The target was an SH2 domain-containing protein from Percomorphaceae.

Target sequence: MEREGLFIQSIYYGKIGSVVTERLLERFGQDGSFLLRDSETVQGAYCLCVRKAPFVYTYRLSHSTSGWSLQDSGESLRRFEALESLINHYRRVTVTRVGIVPLIAPLNKTQIPDSICEEFLYLEMSSGSSKT

Starting nanobody, numbered sequentially along the chain: QVQLQESGGGLVQAGGSLRVSCAASGRGSRFVNMAWFRQAPGKEREFLAAMDYRGNTEYGDSVRGRFTISRDYAKNSVDLQLDGLRPEDTAVYYCAASNFVGLFFRNEQDYYWGQGTQVTVSS

Backbone model:
């Protein structure tokens, strides 16, 4: 994620877990709001999380030499060189054709008070750089 | 604080039926997928059935045609009707839940898990 541009960094919440994700999208988002996070259970994997009441839909992202893909989306063979290109693609496509919940409004970290982020988890990617 | 609580396990005669239930509670969104697994002593955990948010279902081969999964989205619960029970169905039955899209997960670590309910089938 650190190799991605400013847009991706603004919606990448790191290791916050699915419970925190749901609370953030509920409190600060709307239907169609989305964010990126680490997988809780698969080291080095990432998740795209999208709100559409009554659910938060979680899609696994994979990254290989062939690029980024959105797993379990009906288009899991489609690859993108940049993660922002993947996001832009799925913001444009017709949800009824690909079965993707609409990606309407990125949930930017600047919308979230720092105290809320600290209350749940430290939003750092790291092996050993955090002191908390 | 998501909690999954199974109930309805017990002792039943071979050929009998049992219904196990799982309620999800606590803060958070409702789950996209709910599923049932089981584990007998000395064996690997086995997938039994899953149902997604649209009502699509999938069943494990060993239980297809005997077990029926159902969900009550308003109660945020999932049930598994166990028919034609056999002694080899004796196991701890686990409820699982996930917000990942798709009925089949290659990585069971993406589930929230209940503590399980014992089902014992006597011969």
């Amino acid at each position: 994620m650190e190799r991605e541009g400013l847009f991706i960094q603004s919606i990448y919440y790191g290791k916050i877990g699915s419970v925190v994700t749901e609370r953030l999208l509920e409190r600060f988002g709307q239907d169609g709001s989305f964010l990126l996070r680490d997988s809780e259970t698969v080291q080095g994997a990432y998740c795209l999380c999208v709100r559409k009441a009554p659910f938060v839909y979680t899609y696994r992202l994979s990254h290989s030499t062939s690029g980024w893909s959105l797993q379990d989306s009906g288009e899991s063979l489609r690859r993108f060189e940049a993660l922002e290109s993947l996001i832009n693609h799925y913001r444009r496509v017709t949800v009824t054709r690909v079965g993707i919940v609409p990606l309407i409004a990125p949930l930017n970290k600047t919308q979230i008070p720092d105290s809320i982020c600290e209350e749940f988890l430290y939003l750092e990617m790291s092996s050993g750089s955090s002191k908390t | 604080q998501v909690q999954l609580q199974e109930s309805g396990g017990g002792l039943v005669q071979a050929g009998g039926s049992l219904r196990v239930s799982c309620a999800a509670s606590g803060r958070g969104s409702r789950f996209v997928n709910m599923a049932w697994f089981r584990q007998a002593p000395g064996k690997e955990r086995e997938f039994l059935a899953a149902m997604d948010y649209r009502g699509n279902t999938e069943y494990g081969d060993s239980v297809r045609g005997r077990f029926t999964i159902s969900r009550d989205y308003a109660k945020n619960s999932v049930d598994l009707q166990l028919d034609g029970l056999r002694p080899e169905d004796t196991a701890v039955y686990y409820c699982a839940a996930s917000n990942f899209v798709g009925l089949f997960f290659r990585n069971e670590q993406d589930y929230y898990w209940g503590q399980g309910t014992q089902v014992t089938v006597s011969s």

All structures were computed rather than measured, as was every judgment of whether a change strengthened, weakened or preserved binding.

The first candidate carried F100L in CDR3, where the binder's Phe100 had rested against Cys47, Thr58 and Arg60 on the target's strands. Set against the starting design, it was predicted to be an equivalent binder, and the starting design remained the parent. Leucine kept Thr58 and Arg60 but lost Cys47, while elsewhere the binder's Gln1 and Tyr112 met target Ser127 and Ser130, respectively. A fairly long aliphatic side chain could apparently substitute for the ring.

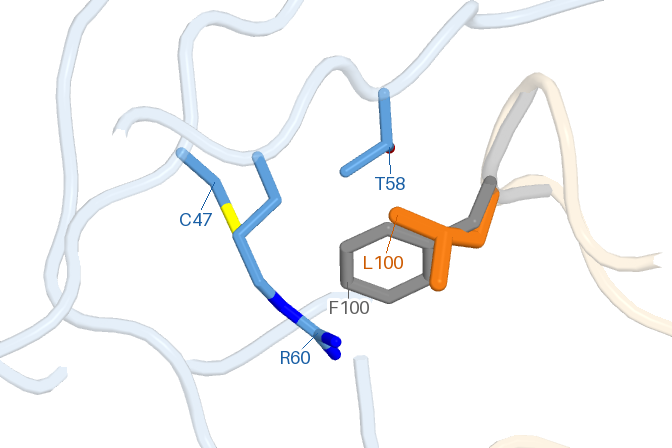
F100L is shown beside target Cys47, Thr58 and Arg60, with the old side chain in gray, the new one in orange and target residues in blue. Each close-up shows one of several predicted models, with close polar atoms joined by dashes; some don't hold up in repeat predictions, and the text doesn't count them.

The next candidate combined S29N and F31P in CDR1. Ser29 had made no steady contact with the target, and Phe31 had only grazed the target's Phe55. With these replacements the binder was expected to bind less well, and neither was kept. No reliable bound arrangement emerged. Proline restricts the backbone and may have distorted the loop, but the effects of the two replacements could not be separated.

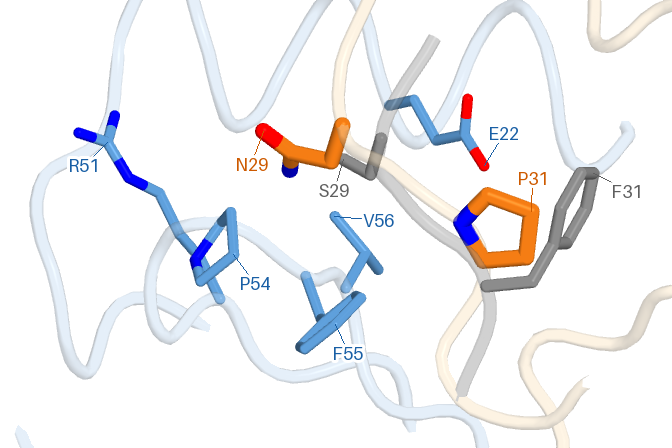
S29N and F31P are shown with target Glu22, Arg51, Pro54, Phe55 and Val56.

F31Y and F100D together altered the binder's slight contact with target Phe55 and its packing against Cys47, Thr58 and Arg60. Predicted binding came out far weaker than for the parent, which was retained. The complex could not be modelled with confidence. Aspartate put a short, charged group where a hydrophobic ring had been, a plausible cost even near an arginine, although the added hydroxyl at position 31 might also have contributed.

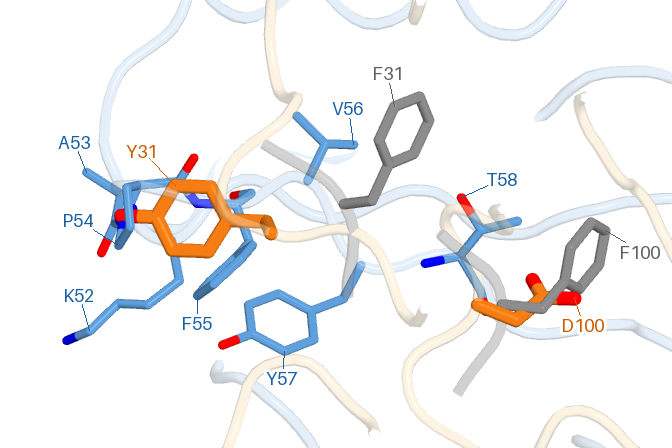
F31Y and F100D are shown with target residues Lys52 through Thr58, the variant laid onto the parent's pose.

Another candidate paired V32I in CDR1 with N99I in CDR3. Val32 had lain against target Phe55 and Tyr57, while Asn99 had hydrogen-bonded to target Glu22 and paired its backbone with that of Thr58. Following these replacements, the complex showed severely impaired predicted binding, and both were dropped. Its geometry was uncertain. Isoleucine at 99 has no side-chain donor for Glu22, and the extra carbon at 32 may have crowded the aromatic rings; either could have been responsible.

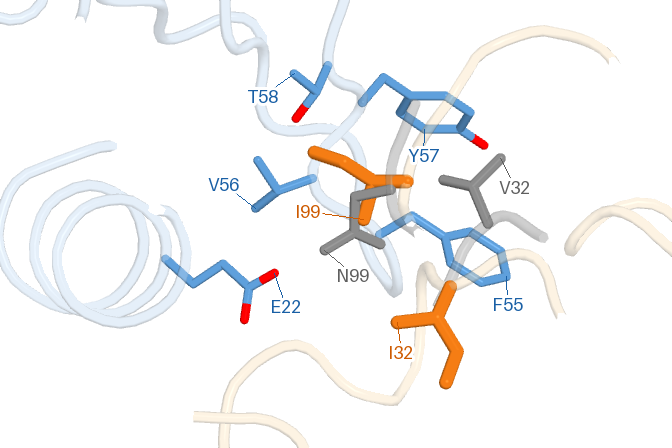
V32I and N99I are shown with target Glu22 and Phe55 through Thr58, the variant superimposed on the parent's pose.

F100W enlarged the binder's ring that lay over target Cys47, Thr58 and Arg60. This variant was predicted to be a weaker binder than the parent and was set aside. It yielded no dependable placement on the target. Since leucine had been tolerated, the likely difficulty was that the broad indole exceeded the available space.

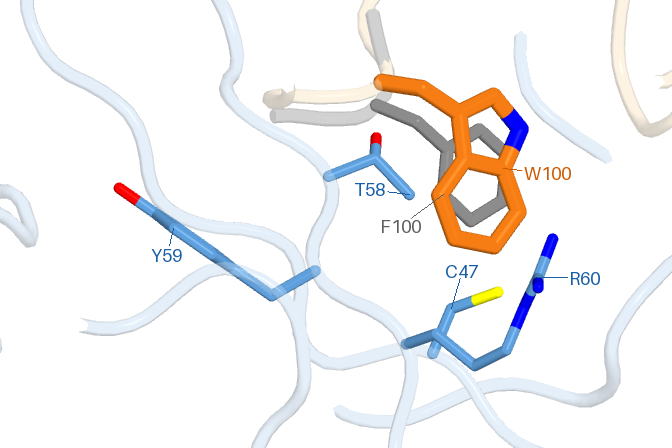
F100W is shown with target Cys47, Thr58, Tyr59 and Arg60.

G28S added a small polar side chain to CDR1, where glycine had scarcely reached the target's Glu22. With serine in place, the binder was expected to bind better, and this candidate became the parent. Ser28 hydrogen-bonded to Glu26 on a target helix. Its neighbors engaged too: Arg27 formed a salt bridge and Ser29 a hydrogen bond with target Glu22, and the backbone of Arg30 bonded to that of target Pro54. Replacing flexible glycine probably settled the loop against this acidic surface.

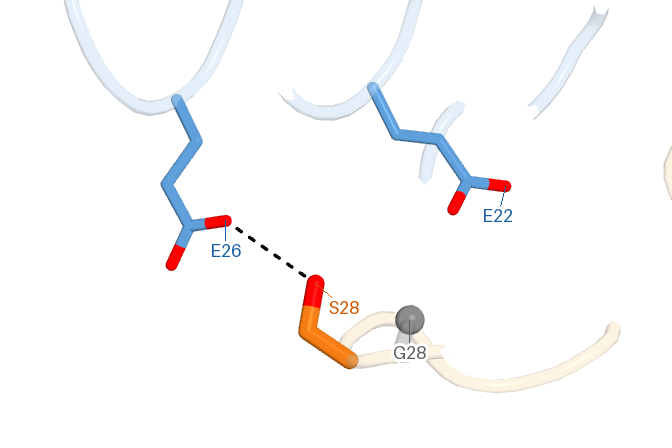
G28S is shown with target Glu22 and Glu26.

Q109K introduced a positive charge at a CDR3 position that, in the new parent, only brushed the target's Thr41. Predicted binding came out about equal, so the parent stayed as it was. Lysine made the same marginal contact, suggesting that this position lay at the rim of the interface and accepted either long polar side chain.

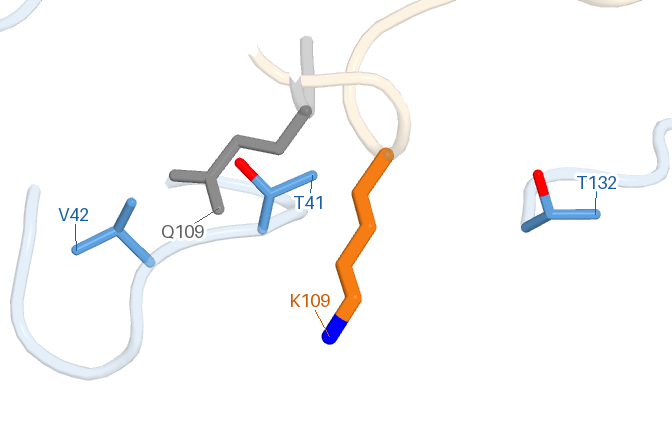
Q109K is shown with target Thr41, Val42 and Thr132.

F31V reduced the CDR1 ring that grazed target Phe55 to a small, branched side chain. Following this replacement, predicted binding was greatly impaired, and the candidate was discarded. No convincing complex was obtained. So slight a target contact did not explain the loss. Phe31 may instead have supported the loop's own shape, which would also fit the earlier losses in candidates carrying proline or tyrosine there.

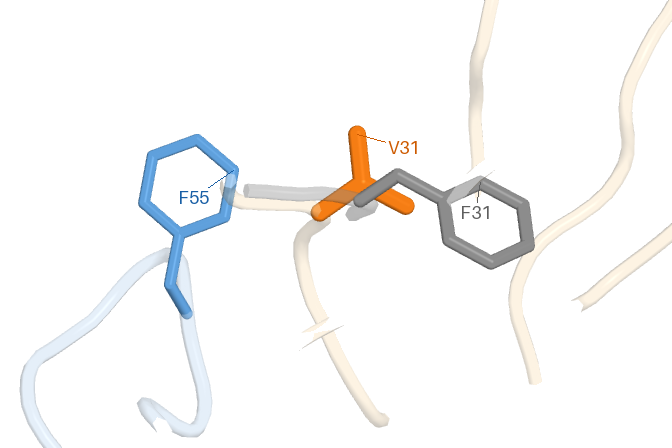
F31V is shown with target Phe55.

S29I and R30M placed hydrophobic side chains at adjacent CDR1 positions. Ser29 had hydrogen-bonded to target Glu22, and Arg30 had lain against Pro54 and Phe55, with a backbone bond to Pro54. The variant was predicted to be a far weaker binder than the parent and was not kept. Its placement remained unresolved. Removing a hydroxyl and a positive charge near the acidic helix may have been costly, but neither replacement was tested alone.

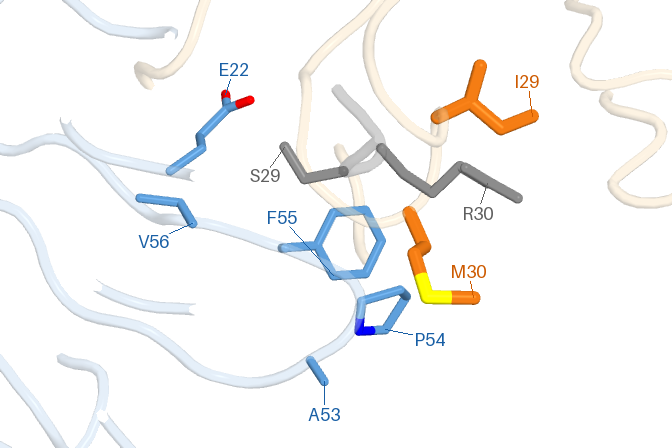
S29I and R30M are shown with target Glu22 and Ala53 through Val56, the variant overlaid on the parent's pose.

G102D and Q109K were then combined in CDR3, where Gly102 had made only glancing contact with target Asp72, as had Gln109 with Thr41. With both in place, the binder was expected to bind better, and both passed into the new parent. Asp102 lay against target Ser73 and hydrogen-bonded to the backbone of Ser73 and Gly74, while Lys109 remained peripheral. The binder's Asn99 and Tyr112 gained packing on target Val56 and Val19, respectively, although Ser29 lost its bond to Glu22. Because Q109K alone had made little difference to the same parent, the gain probably came from aspartate, whose carboxylate suits backbone NH groups.

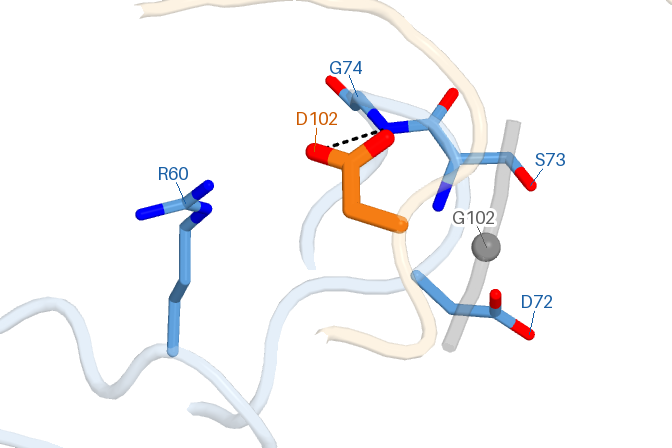
G102D is shown with target Arg60, Asp72, Ser73 and Gly74.

R30Y replaced the CDR1 arginine that lay against target Pro54 and Phe55 and shared a backbone bond with Pro54. Predicted binding came out level with the parent, and arginine was retained. Tyrosine covered the same residues without the backbone bond. Elsewhere the binder's Lys109 reached target Thr132, and Gln1 left Ser127. Position 30 appeared to need packing surface more than charge.

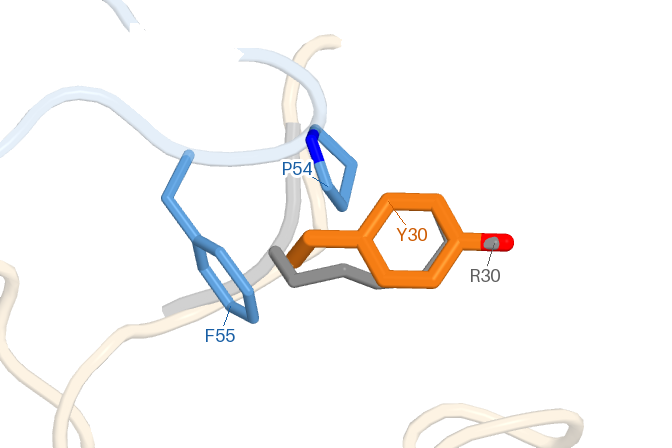
R30Y is shown with target Pro54 and Phe55.

Y53W changed the CDR2 residue that rested on target Phe55 and Tyr57 and hydrogen-bonded to the backbone of the target's Gly99. The complex showed essentially unchanged predicted binding, and the parent was kept. Tryptophan preserved the aromatic contacts but not the hydrogen bond, and the binder's Gln1 again left target Ser127. Either that bond contributed little or the larger ring made up for it.

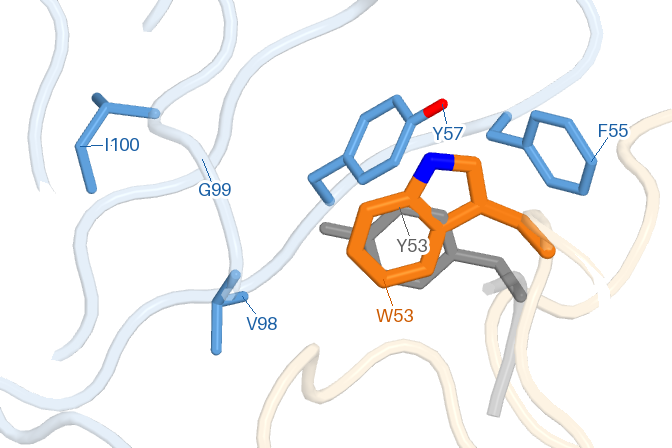
Y53W is shown with target Phe55, Tyr57, Val98, Gly99 and Ile100.

F100V shortened the binder's side chain spanning target Cys47, Thr58 and Arg60. The variant was predicted to be a much weaker binder than the parent and was rejected. Valine reached only Thr58; in addition, the binder's Asp102 lost its hold on target Ser73, and Gln1 lost Ser127. Together with the leucine and tryptophan results, this suggested a preferred size: long enough to reach Arg60, but not as bulky as an indole.

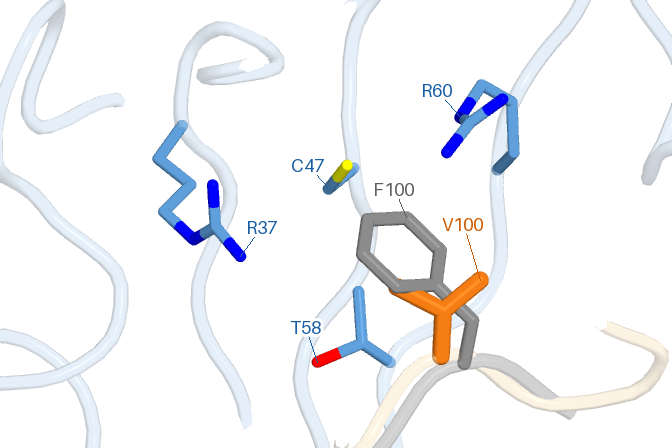
F100V is shown with target Arg37, Cys47, Thr58 and Arg60.

D110N removed the charge from a CDR3 residue that had formed a salt bridge with target Arg60 and had both packed against and hydrogen-bonded to Thr41. With asparagine in place, the binder was expected to bind far less well, so aspartate stayed. Asn110 kept only a hydrogen bond to Arg60, and the binder shifted on the target. Its Asp102 left target Ser73 and approached the like-charged Asp72, and Asn99 lost Val56. New hydrogen bonds from the binder's Arg27 to Ser18 and Ser29 to Glu22 evidently did not compensate. Since the two side chains are nearly the same size, the negative charge was probably what held this region in position.

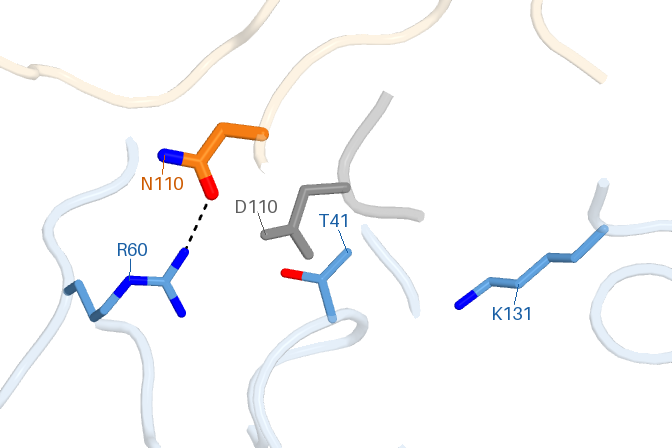
D110N is shown with target Thr41, Arg60 and Lys131.

N99M replaced the CDR3 asparagine that hydrogen-bonded to target Glu22, lay against Val56 and paired its backbone with Thr58. Predicted binding came out far weaker than for the parent, which was again retained. No trustworthy bound structure resulted. Like the isoleucine tried earlier, methionine could not donate a side-chain hydrogen bond to Glu22, so this position probably needed a compact polar group.

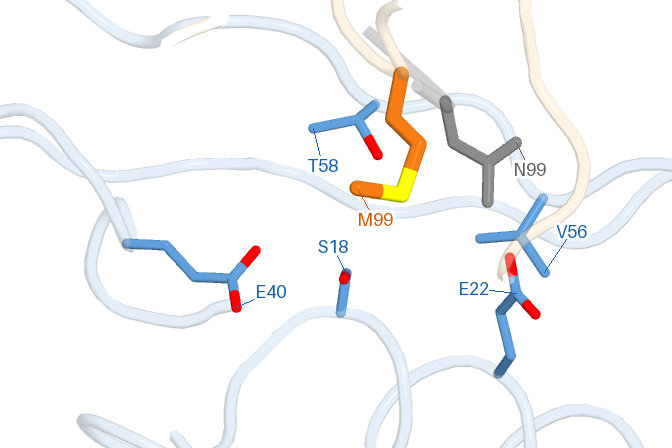
N99M is shown with target Ser18, Glu22, Glu40, Val56 and Thr58.

F105S exchanged a large hydrophobic CDR3 residue, which had no persistent target contact, for a small polar one. Following this replacement, the complex showed improved predicted binding, and serine was carried forward. Ser105 itself only skimmed target Arg60, but the binder's Asp102 now formed a salt bridge with that arginine, and Tyr112 hydrogen-bonded to target Glu22. Packing was lost between the binder's Gln1, Asp102 and Asp110 and target Ser127, Ser73 and Thr41, respectively. The benefit was probably indirect, with removal of the ring letting CDR3 settle around Arg60.

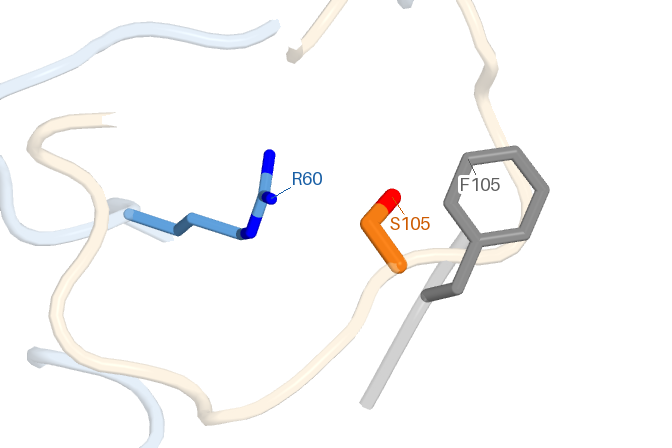
F105S is shown with target Arg60.

This candidate was the best overall, carrying G28S, G102D, F105S and Q109K. It was predicted to bind far better than the starting design, although its interface was modelled with only moderate confidence. In the final model, the binder's Ser29 rather than Ser28 supplied the hydrogen bond to target Glu26.

Final sequence: QVQLQESGGGLVQAGGSLRVSCAASGRSSRFVNMAWFRQAPGKEREFLAAMDYRGNTEYGDSVRGRFTISRDYAKNSVDLQLDGLRPEDTAVYYCAASNFVDLFSRNEKDYYWGQGTQVTVSS

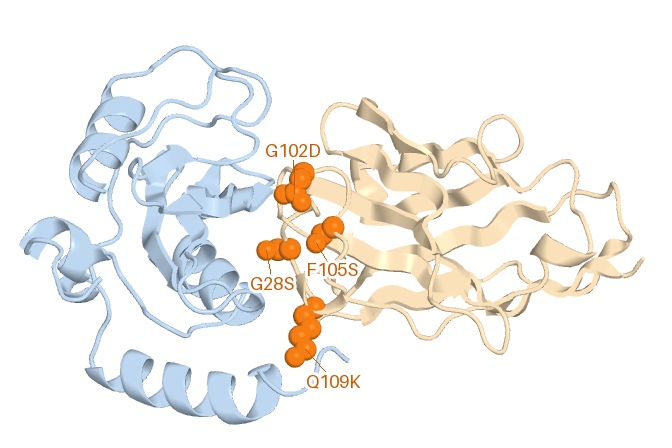
The whole final complex is shown with the target in pale blue, the binder in pale orange and the side chains that differ from the start as orange spheres.

The predictions favored a binder whose CDR3 paired with the target's strand at Thr58, through the backbones of Asn99 and Val101. Position 99 called for a small hydrogen-bond donor toward target Glu22, and position 100 for phenylalanine or leucine reaching Thr58 and Arg60. Target Arg60 was best met by negative charge, from the binder's Asp110 and Asp102, with a small residue at 105. The acidic helix bearing Glu22 and Glu26 suited the binder's Arg27 and serines at 28 and 29. The target's Pro54, Phe55 and Tyr57 were covered by binder residues 30, 32 and 53, with arginine or tyrosine acceptable at 30 and tyrosine or tryptophan at 53. Position 109 accepted glutamine or lysine. The predictions argued against a hydrophobic residue at 99, an undersized or oversized one at 100, neutralizing Asp110, and replacing Phe31, despite its slight contact with the target.